Side-chain replacements in a nanobody against an anti-sigma factor antagonist

The target is an anti-sigma factor antagonist from Jatrophihabitans.

Target sequence: MSSLSLSARRENGTAVLSLDGELDLATVPALRDTALAELGEPGTATLVLDLARLTFLDSTGIGCWIELRNHAEGAGKELALRAVPAAARRTVTIAGLAPVFGIDAS

Starting nanobody, numbered sequentially along the chain: EVQLVESGGGLVQAGGSLGLSCSASGLIFSAYTMGWYRQAPGKQREFVARILRTGNTNYADTVKGRFTISRDNAKNTVYLQMNSLKPEDTAVYYCSSRGMMGTTYWGQGTLVTVSS

All structures and binding outcomes below come from computed models of the complex, and none has been measured.

1. The first variant is G99→L, in CDR3 of the binder, where glycine only grazes the target's F101 and G102. Placed in the starting sequence, which serves as the working design, leucine appears highly unfavorable to predicted binding. The variant cannot be placed reliably on the target. A bulky side chain with no hydrogen-bonding groups may be a poor fit so near the target's backbone.

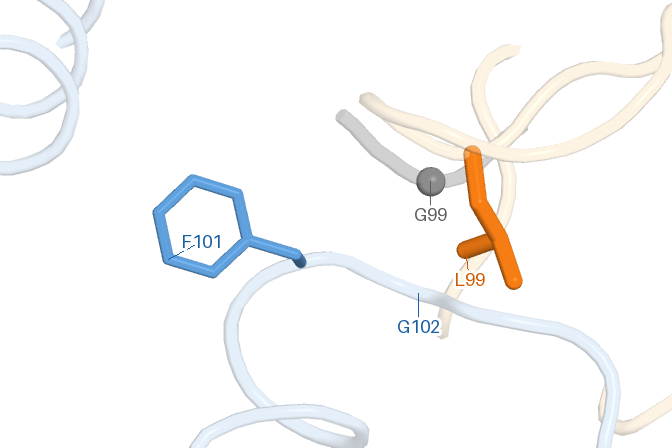
G99→L beside target F101 and G102, with the old side chain in gray, the new one in orange and target residues in blue. These views use one predicted model apiece and draw its polar contacts as dashes; the description keeps to bonds found in a majority of the models.

2. G26→P alters a CDR1 glycine that brushes the target's D104. The replacement is essentially neutral for predicted affinity and is not kept. Proline makes no lasting contact with the target. Its ring restricts the backbone, but this position seems peripheral enough to tolerate the constraint.

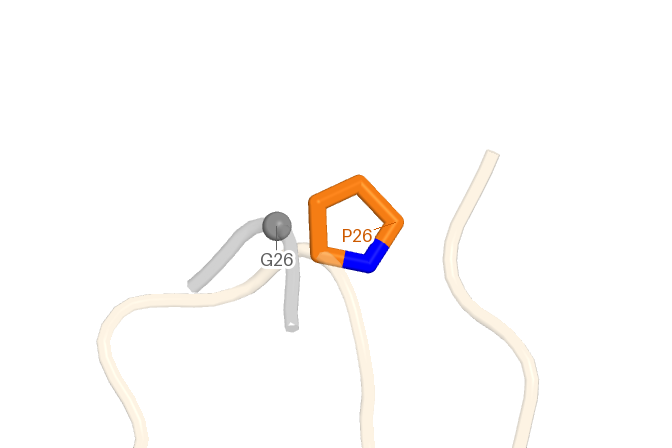
The G26→P site, with no target residue near enough to be drawn.

3. R50→H replaces a CDR2 arginine that forms a salt bridge with E78, on a strand of the target. With histidine, the binder is predicted to rank below the working design. No dependable binding geometry emerges. Histidine is shorter than arginine and mostly uncharged at neutral pH, so it probably cannot maintain the ion pair.

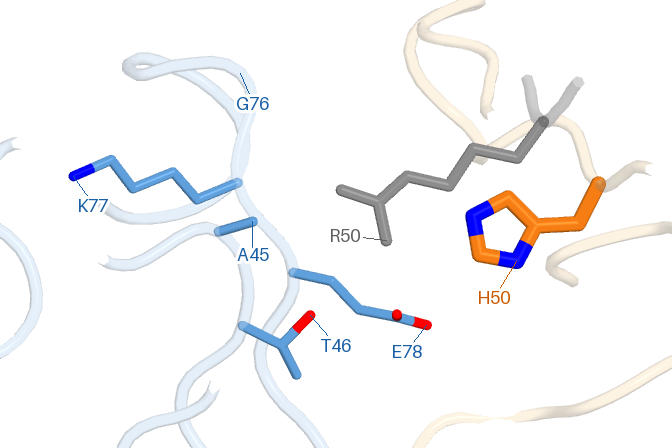
R50→H with target A45, T46, G76, K77 and E78.

4. L52→I changes a CDR2 leucine that rests against K77, in a target loop. The replacement destabilizes the modelled complex, and the binder's position becomes uncertain. The two side chains have the same size and similar hydrophobicity, but isoleucine branches closer to the backbone. The contact therefore appears sensitive to shape.

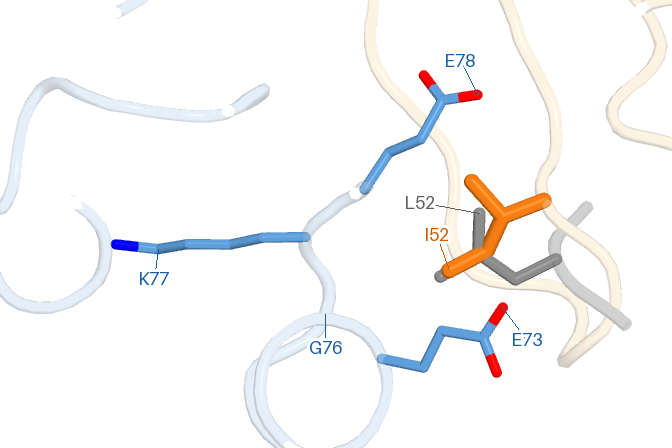
L52→I with target E73, G76, K77 and E78.

5. R98→Q acts on a CDR3 arginine that makes a second salt bridge to the target's E78. Predicted affinity is lower than that of the working design, and the model settles on no convincing arrangement. Glutamine can donate hydrogen bonds, but it is shorter and neutral. Polarity alone seems an inadequate substitute for a positive charge opposite this carboxylate.

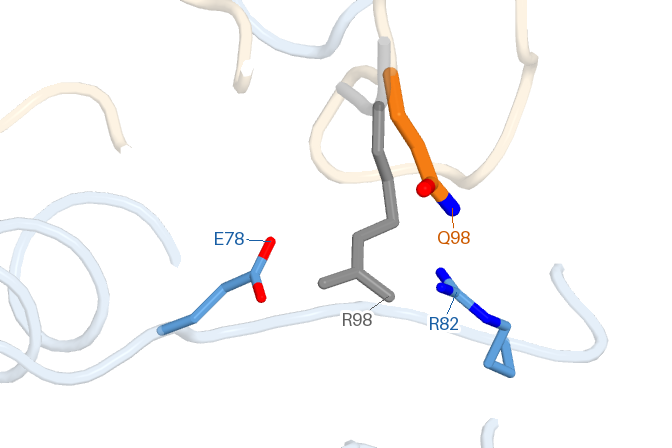
R98→Q with target E78 and R82.

6. I28→L changes a CDR1 isoleucine lying against the target's P99. In the working design, the exchange seems inconsequential for predicted binding, and isoleucine stays. Leucine meets the same proline. Unlike position 52, this site apparently accepts either branching pattern, as might be expected of a simple nonpolar surface contact.

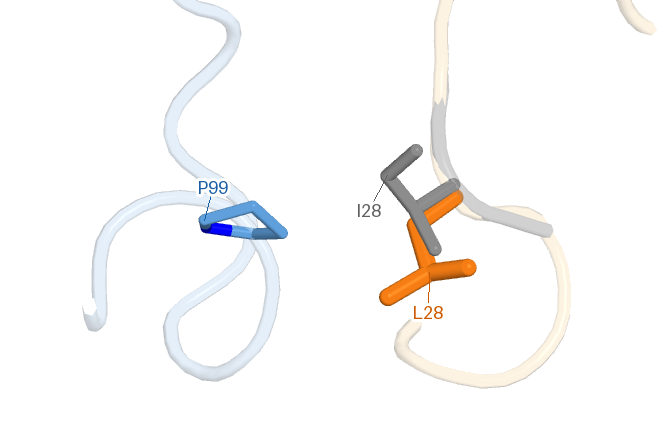
I28→L beside target P99.

7. L52→N puts an amide in place of the CDR2 leucine that leans on the target's K77. The replacement reduces predicted affinity, leaving no well-defined complex. Asparagine branches at the same point as leucine but is polar, and presumably suits the hydrocarbon stem of the lysine less well. Taken with variant 4, this suggests that both shape and nonpolar character matter here.

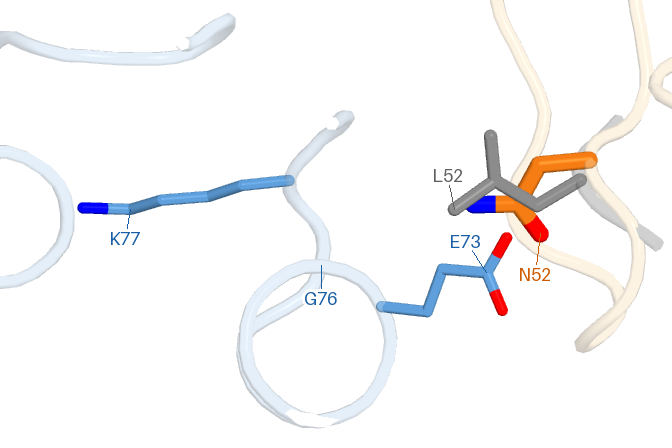
L52→N with target E73, G76 and K77.

8. R98→Y substitutes an aromatic ring for the CDR3 arginine paired with the target's E78. This binder is expected to rank below the working design. Its orientation on the target is unresolved. Tyrosine offers bulk and a hydroxyl group but, like glutamine, no positive charge, so the missing salt bridge is the simplest explanation for both results.

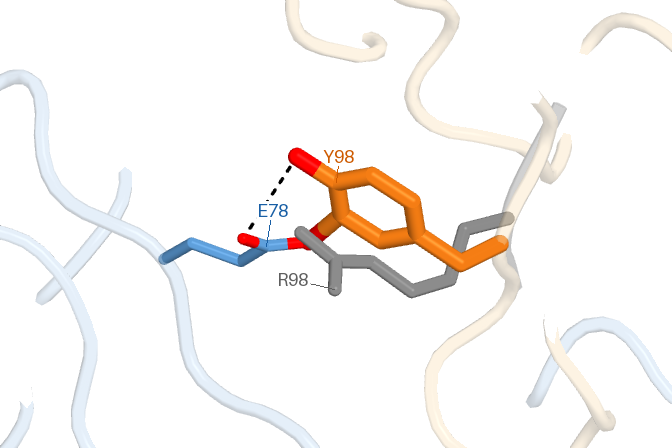
R98→Y beside target E78.

9. T54→A shortens a CDR2 threonine that sits against E73, on a target helix. The stability of the modelled complex is about unchanged, and the replacement is not adopted. Alanine retains only a faint contact with E73. Threonine's hydroxyl and methyl groups evidently add little at this position.

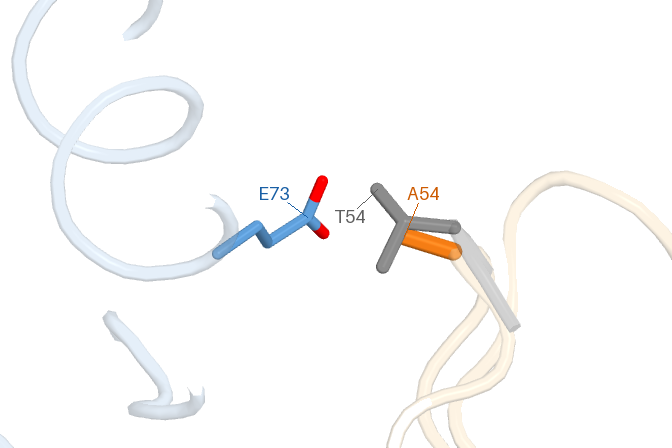
T54→A beside target E73.

10. R53→H replaces a CDR2 arginine that lies along the target's E73 and forms a salt bridge with it, while also coming close to the like-charged R69. Predicted affinity is far lower than that of the working design. The variant has no trustworthy placement. Any relief from repulsion by R69 is probably outweighed by losing the long, charged partner for E73.

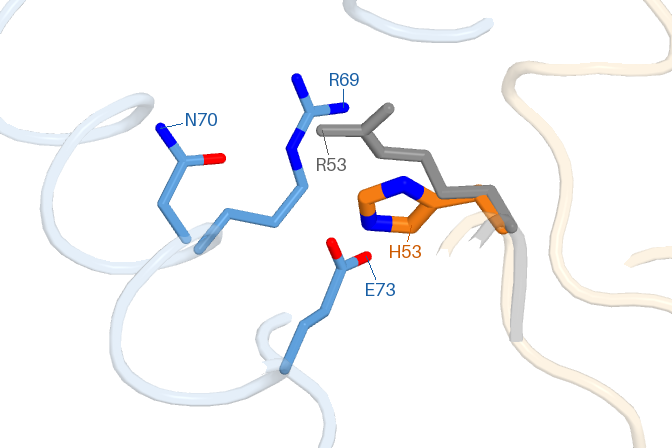
R53→H laid onto the earlier design's pose, with target R69, N70 and E73.

11. G26→Y introduces a large side chain at the CDR1 glycine that skims the target's D104. Tyrosine appears to make little difference to predicted binding, and the working design is unchanged. The ring finds no consistent partner on the target. Since proline and tyrosine behave alike, position 26 probably lies outside the productive part of the interface.

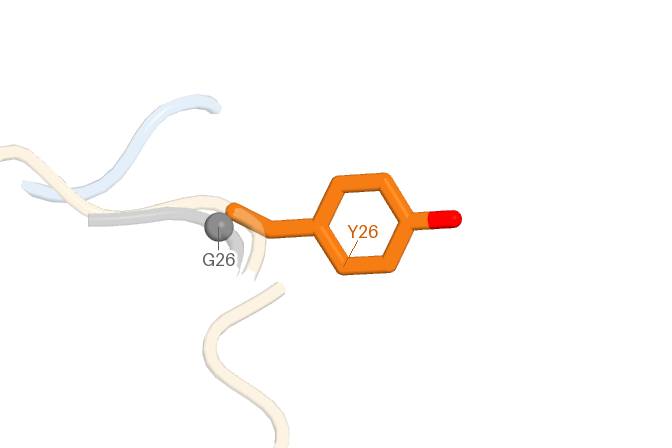
The G26→Y site, where no target residue lies close enough to be shown.

12. T54→N places an amide at the CDR2 threonine in contact with the target's E73. The replacement enhances predicted affinity, and this variant becomes the working design. Asparagine keeps the contact and adds a hydrogen bond to the backbone of E73. Nearby, the backbone of binder A31 gains a hydrogen bond to target R69, and binder L52 reaches target G76. Carbonyl groups near the end of a helix often lack partners, and the amide likely supplies one that neither threonine nor alanine provides.

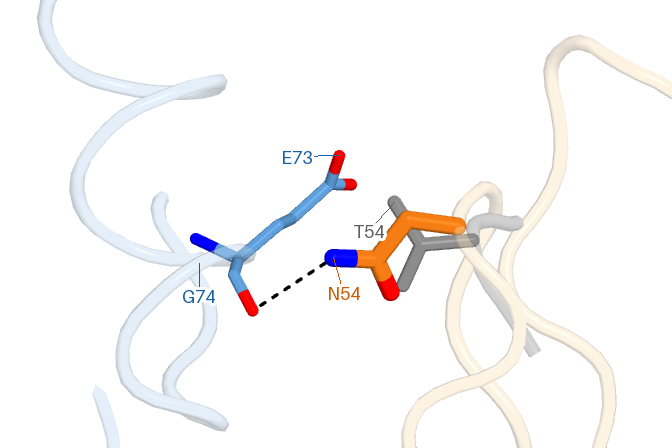
T54→N with target E73 and G74.

13. N56→T alters another CDR2 asparagine, which in the working design also hydrogen-bonds to the backbone of target E73. With threonine, the binder likely ranks alongside the working design in predicted binding, so N56 is retained. Threonine leans on target G76 instead. The hydrogen bonds from binder A31 to target R69 and from binder R53 to target N70 disappear, as does the packing of binder Y105 against target D104. The even outcome suggests that these interactions are minor or are offset by the new contact.

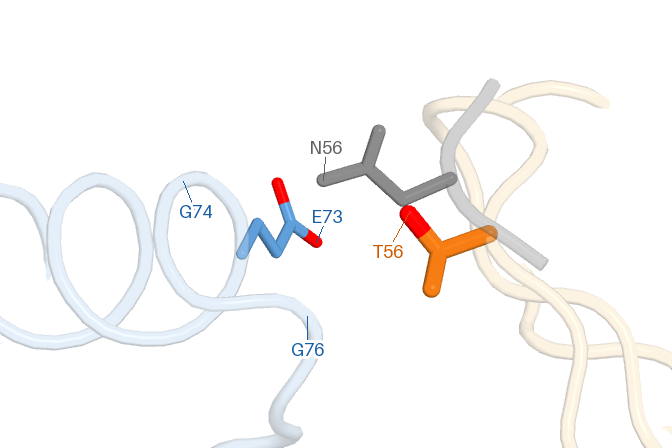
N56→T with target E73, G74 and G76.

14. G102→K changes a glycine in the binder's CDR3 that lightly touches F101 and G102 of the target. The replacement destabilizes the predicted complex and is dropped. Lysine lies against target V48 and A80 and forms a backbone-to-backbone hydrogen bond with L81, but binder M101 loses target W65, and binder Y105 no longer rests on D104. The loop appears to shift to accommodate the long side chain, and its new contacts may not repay what is displaced.

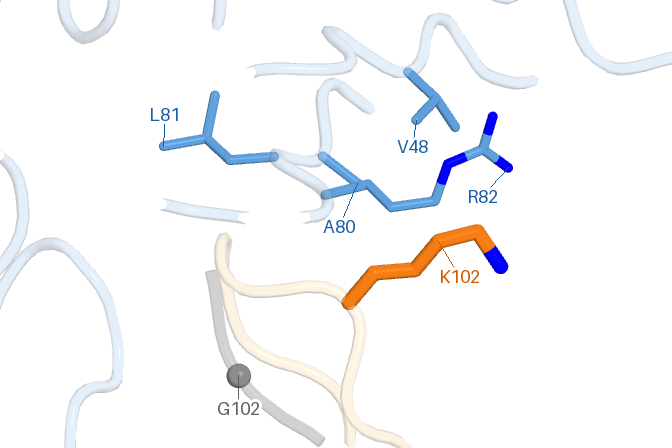
G102→K with target V48, A80, L81 and R82, the old binder being laid onto the new pose.

15. R53→F removes the CDR2 arginine that now contacts target R69 and E73, hydrogen-bonds to N70 and forms a salt bridge with E73. Relative to the working design, predicted affinity is much lower. No credible bound arrangement is found. Phenylalanine offers ample surface but neither charge nor a side-chain hydrogen bond, which probably makes it a poor match for this polar face of the helix.

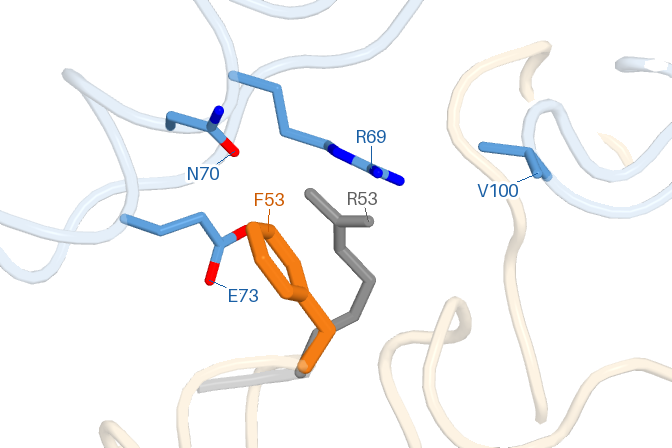
R53→F with target R69, N70, E73 and V100.

16. T33→I replaces a CDR1 threonine that touches the target's E78 and hydrogen-bonds to it. Isoleucine appears favorable to predicted binding and joins N54 in the working design. It remains against E78 without the hydrogen bond. Binder A31 also loses its bond to target R69, and binder Y105 its interactions with D104, so the contacts alone do not explain the gain. Possibly E78 has enough polar partners in binder R50 and R98, and the larger nonpolar group fits better along its stem.

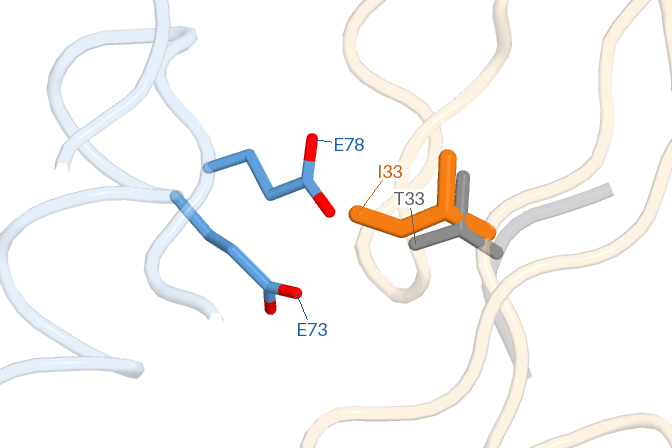
T33→I with target E73 and E78.

17. M101→L changes a CDR3 methionine nestled among the target's L81, V84, V92, F101 and I103. The replacement reduces predicted affinity and is not carried forward. Leucine keeps L81 and I103 but no longer reaches V84, V92 or F101. Although both residues are hydrophobic, the longer, unbranched and more flexible methionine seems better able to fill this pocket.

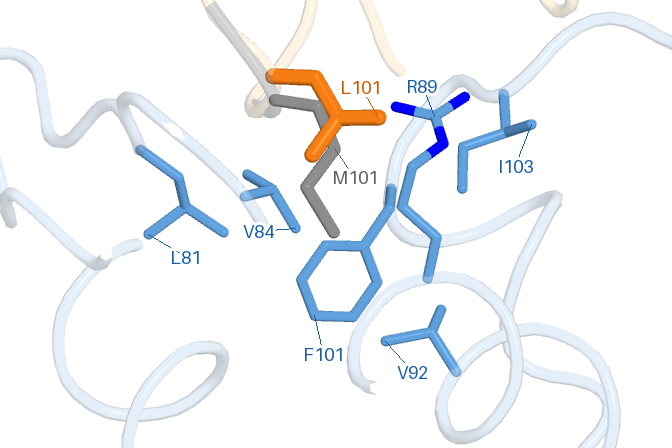
M101→L with target L81, V84, R89, V92, F101 and I103.

18. G99→N adds an amide side chain at a CDR3 glycine that has no persistent target contact in the working design. With asparagine, the binder is predicted to rank above the working design, and the replacement is kept. N99 sits against target G102 and hydrogen-bonds to its backbone. Binder M101 gains a contact with target R89 while losing L81, and binder M100 loses L79. The contrast with leucine in variant 1, though that was tested in an earlier background, suggests that a side chain helps here if it is compact and can bond to the backbone.

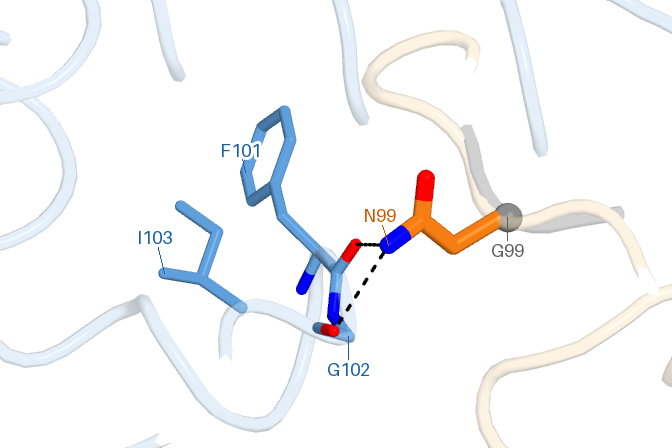
G99→N with target F101, G102 and I103.

19. R53→L replaces the CDR2 arginine that lies against target R69 and E73 and holds E73 through both a salt bridge and a hydrogen bond from its own backbone. The modelled complex is strongly destabilized, and arginine stays. Leucine preserves both packing contacts and the backbone hydrogen bond, and binder N54 gains a backbone hydrogen bond to E73. However, the salt bridge is gone, along with a hydrogen bond from binder R50 to the backbone of target A45. With so much else intact, the charge pair is the likeliest reason that all three replacements of R53 fare so poorly.

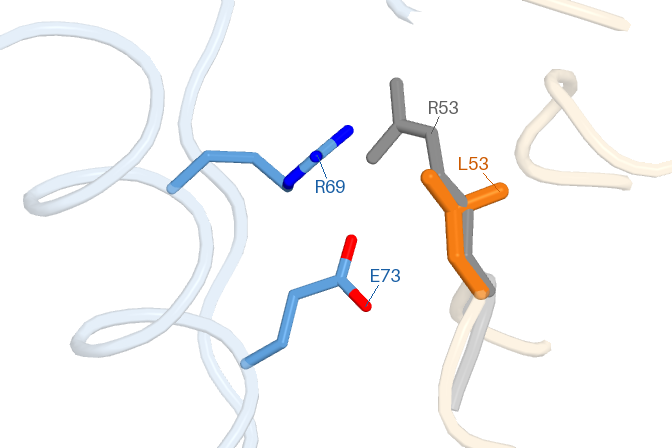
R53→L with target R69 and E73.

The best design overall is T33→I/T54→N/G99→N, from variant 18. It is predicted to bind far better than the starting nanobody, and its interface is modelled with confidence.

Final sequence: EVQLVESGGGLVQAGGSLGLSCSASGLIFSAYIMGWYRQAPGKQREFVARILRNGNTNYADTVKGRFTISRDNAKNTVYLQMNSLKPEDTAVYYCSSRNMMGTTYWGQGTLVTVSS

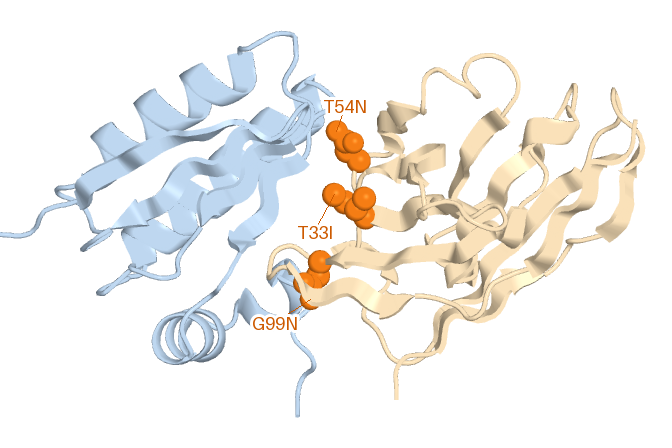
The whole final complex, with the target in pale blue, the binder in pale orange and the side chains that differ from the start as orange spheres.

Against this target, the predictions favor long, positively charged side chains opposite two glutamates. Binder R53 pairs with target E73 and is the most sensitive of these residues, despite its proximity to R69, while binder R50 and R98 share target E78. Around those salt bridges, the models prefer leucine at binder position 52, against target E73, G76 and K77, and isoleucine at position 33, against E78.

They also favor small amides facing exposed target backbone, with binder N54 at E73 and binder N99 at G102. The hydrophobic part of the interface falls to CDR3. Binder M101 contacts target V84, R89, F101 and I103 and appears to need methionine's reach. Binder M100 lies against target W65, R69, L81 and F101, although no variant tests its contribution.

Binder positions 26, 28 and 56 tolerate the replacements tried, without a predicted gain. The changes to avoid, according to the predictions, are loss of charge at binder positions 50, 53 or 98, isoleucine or asparagine at 52, leucine at 99 or 101, and lysine at 102.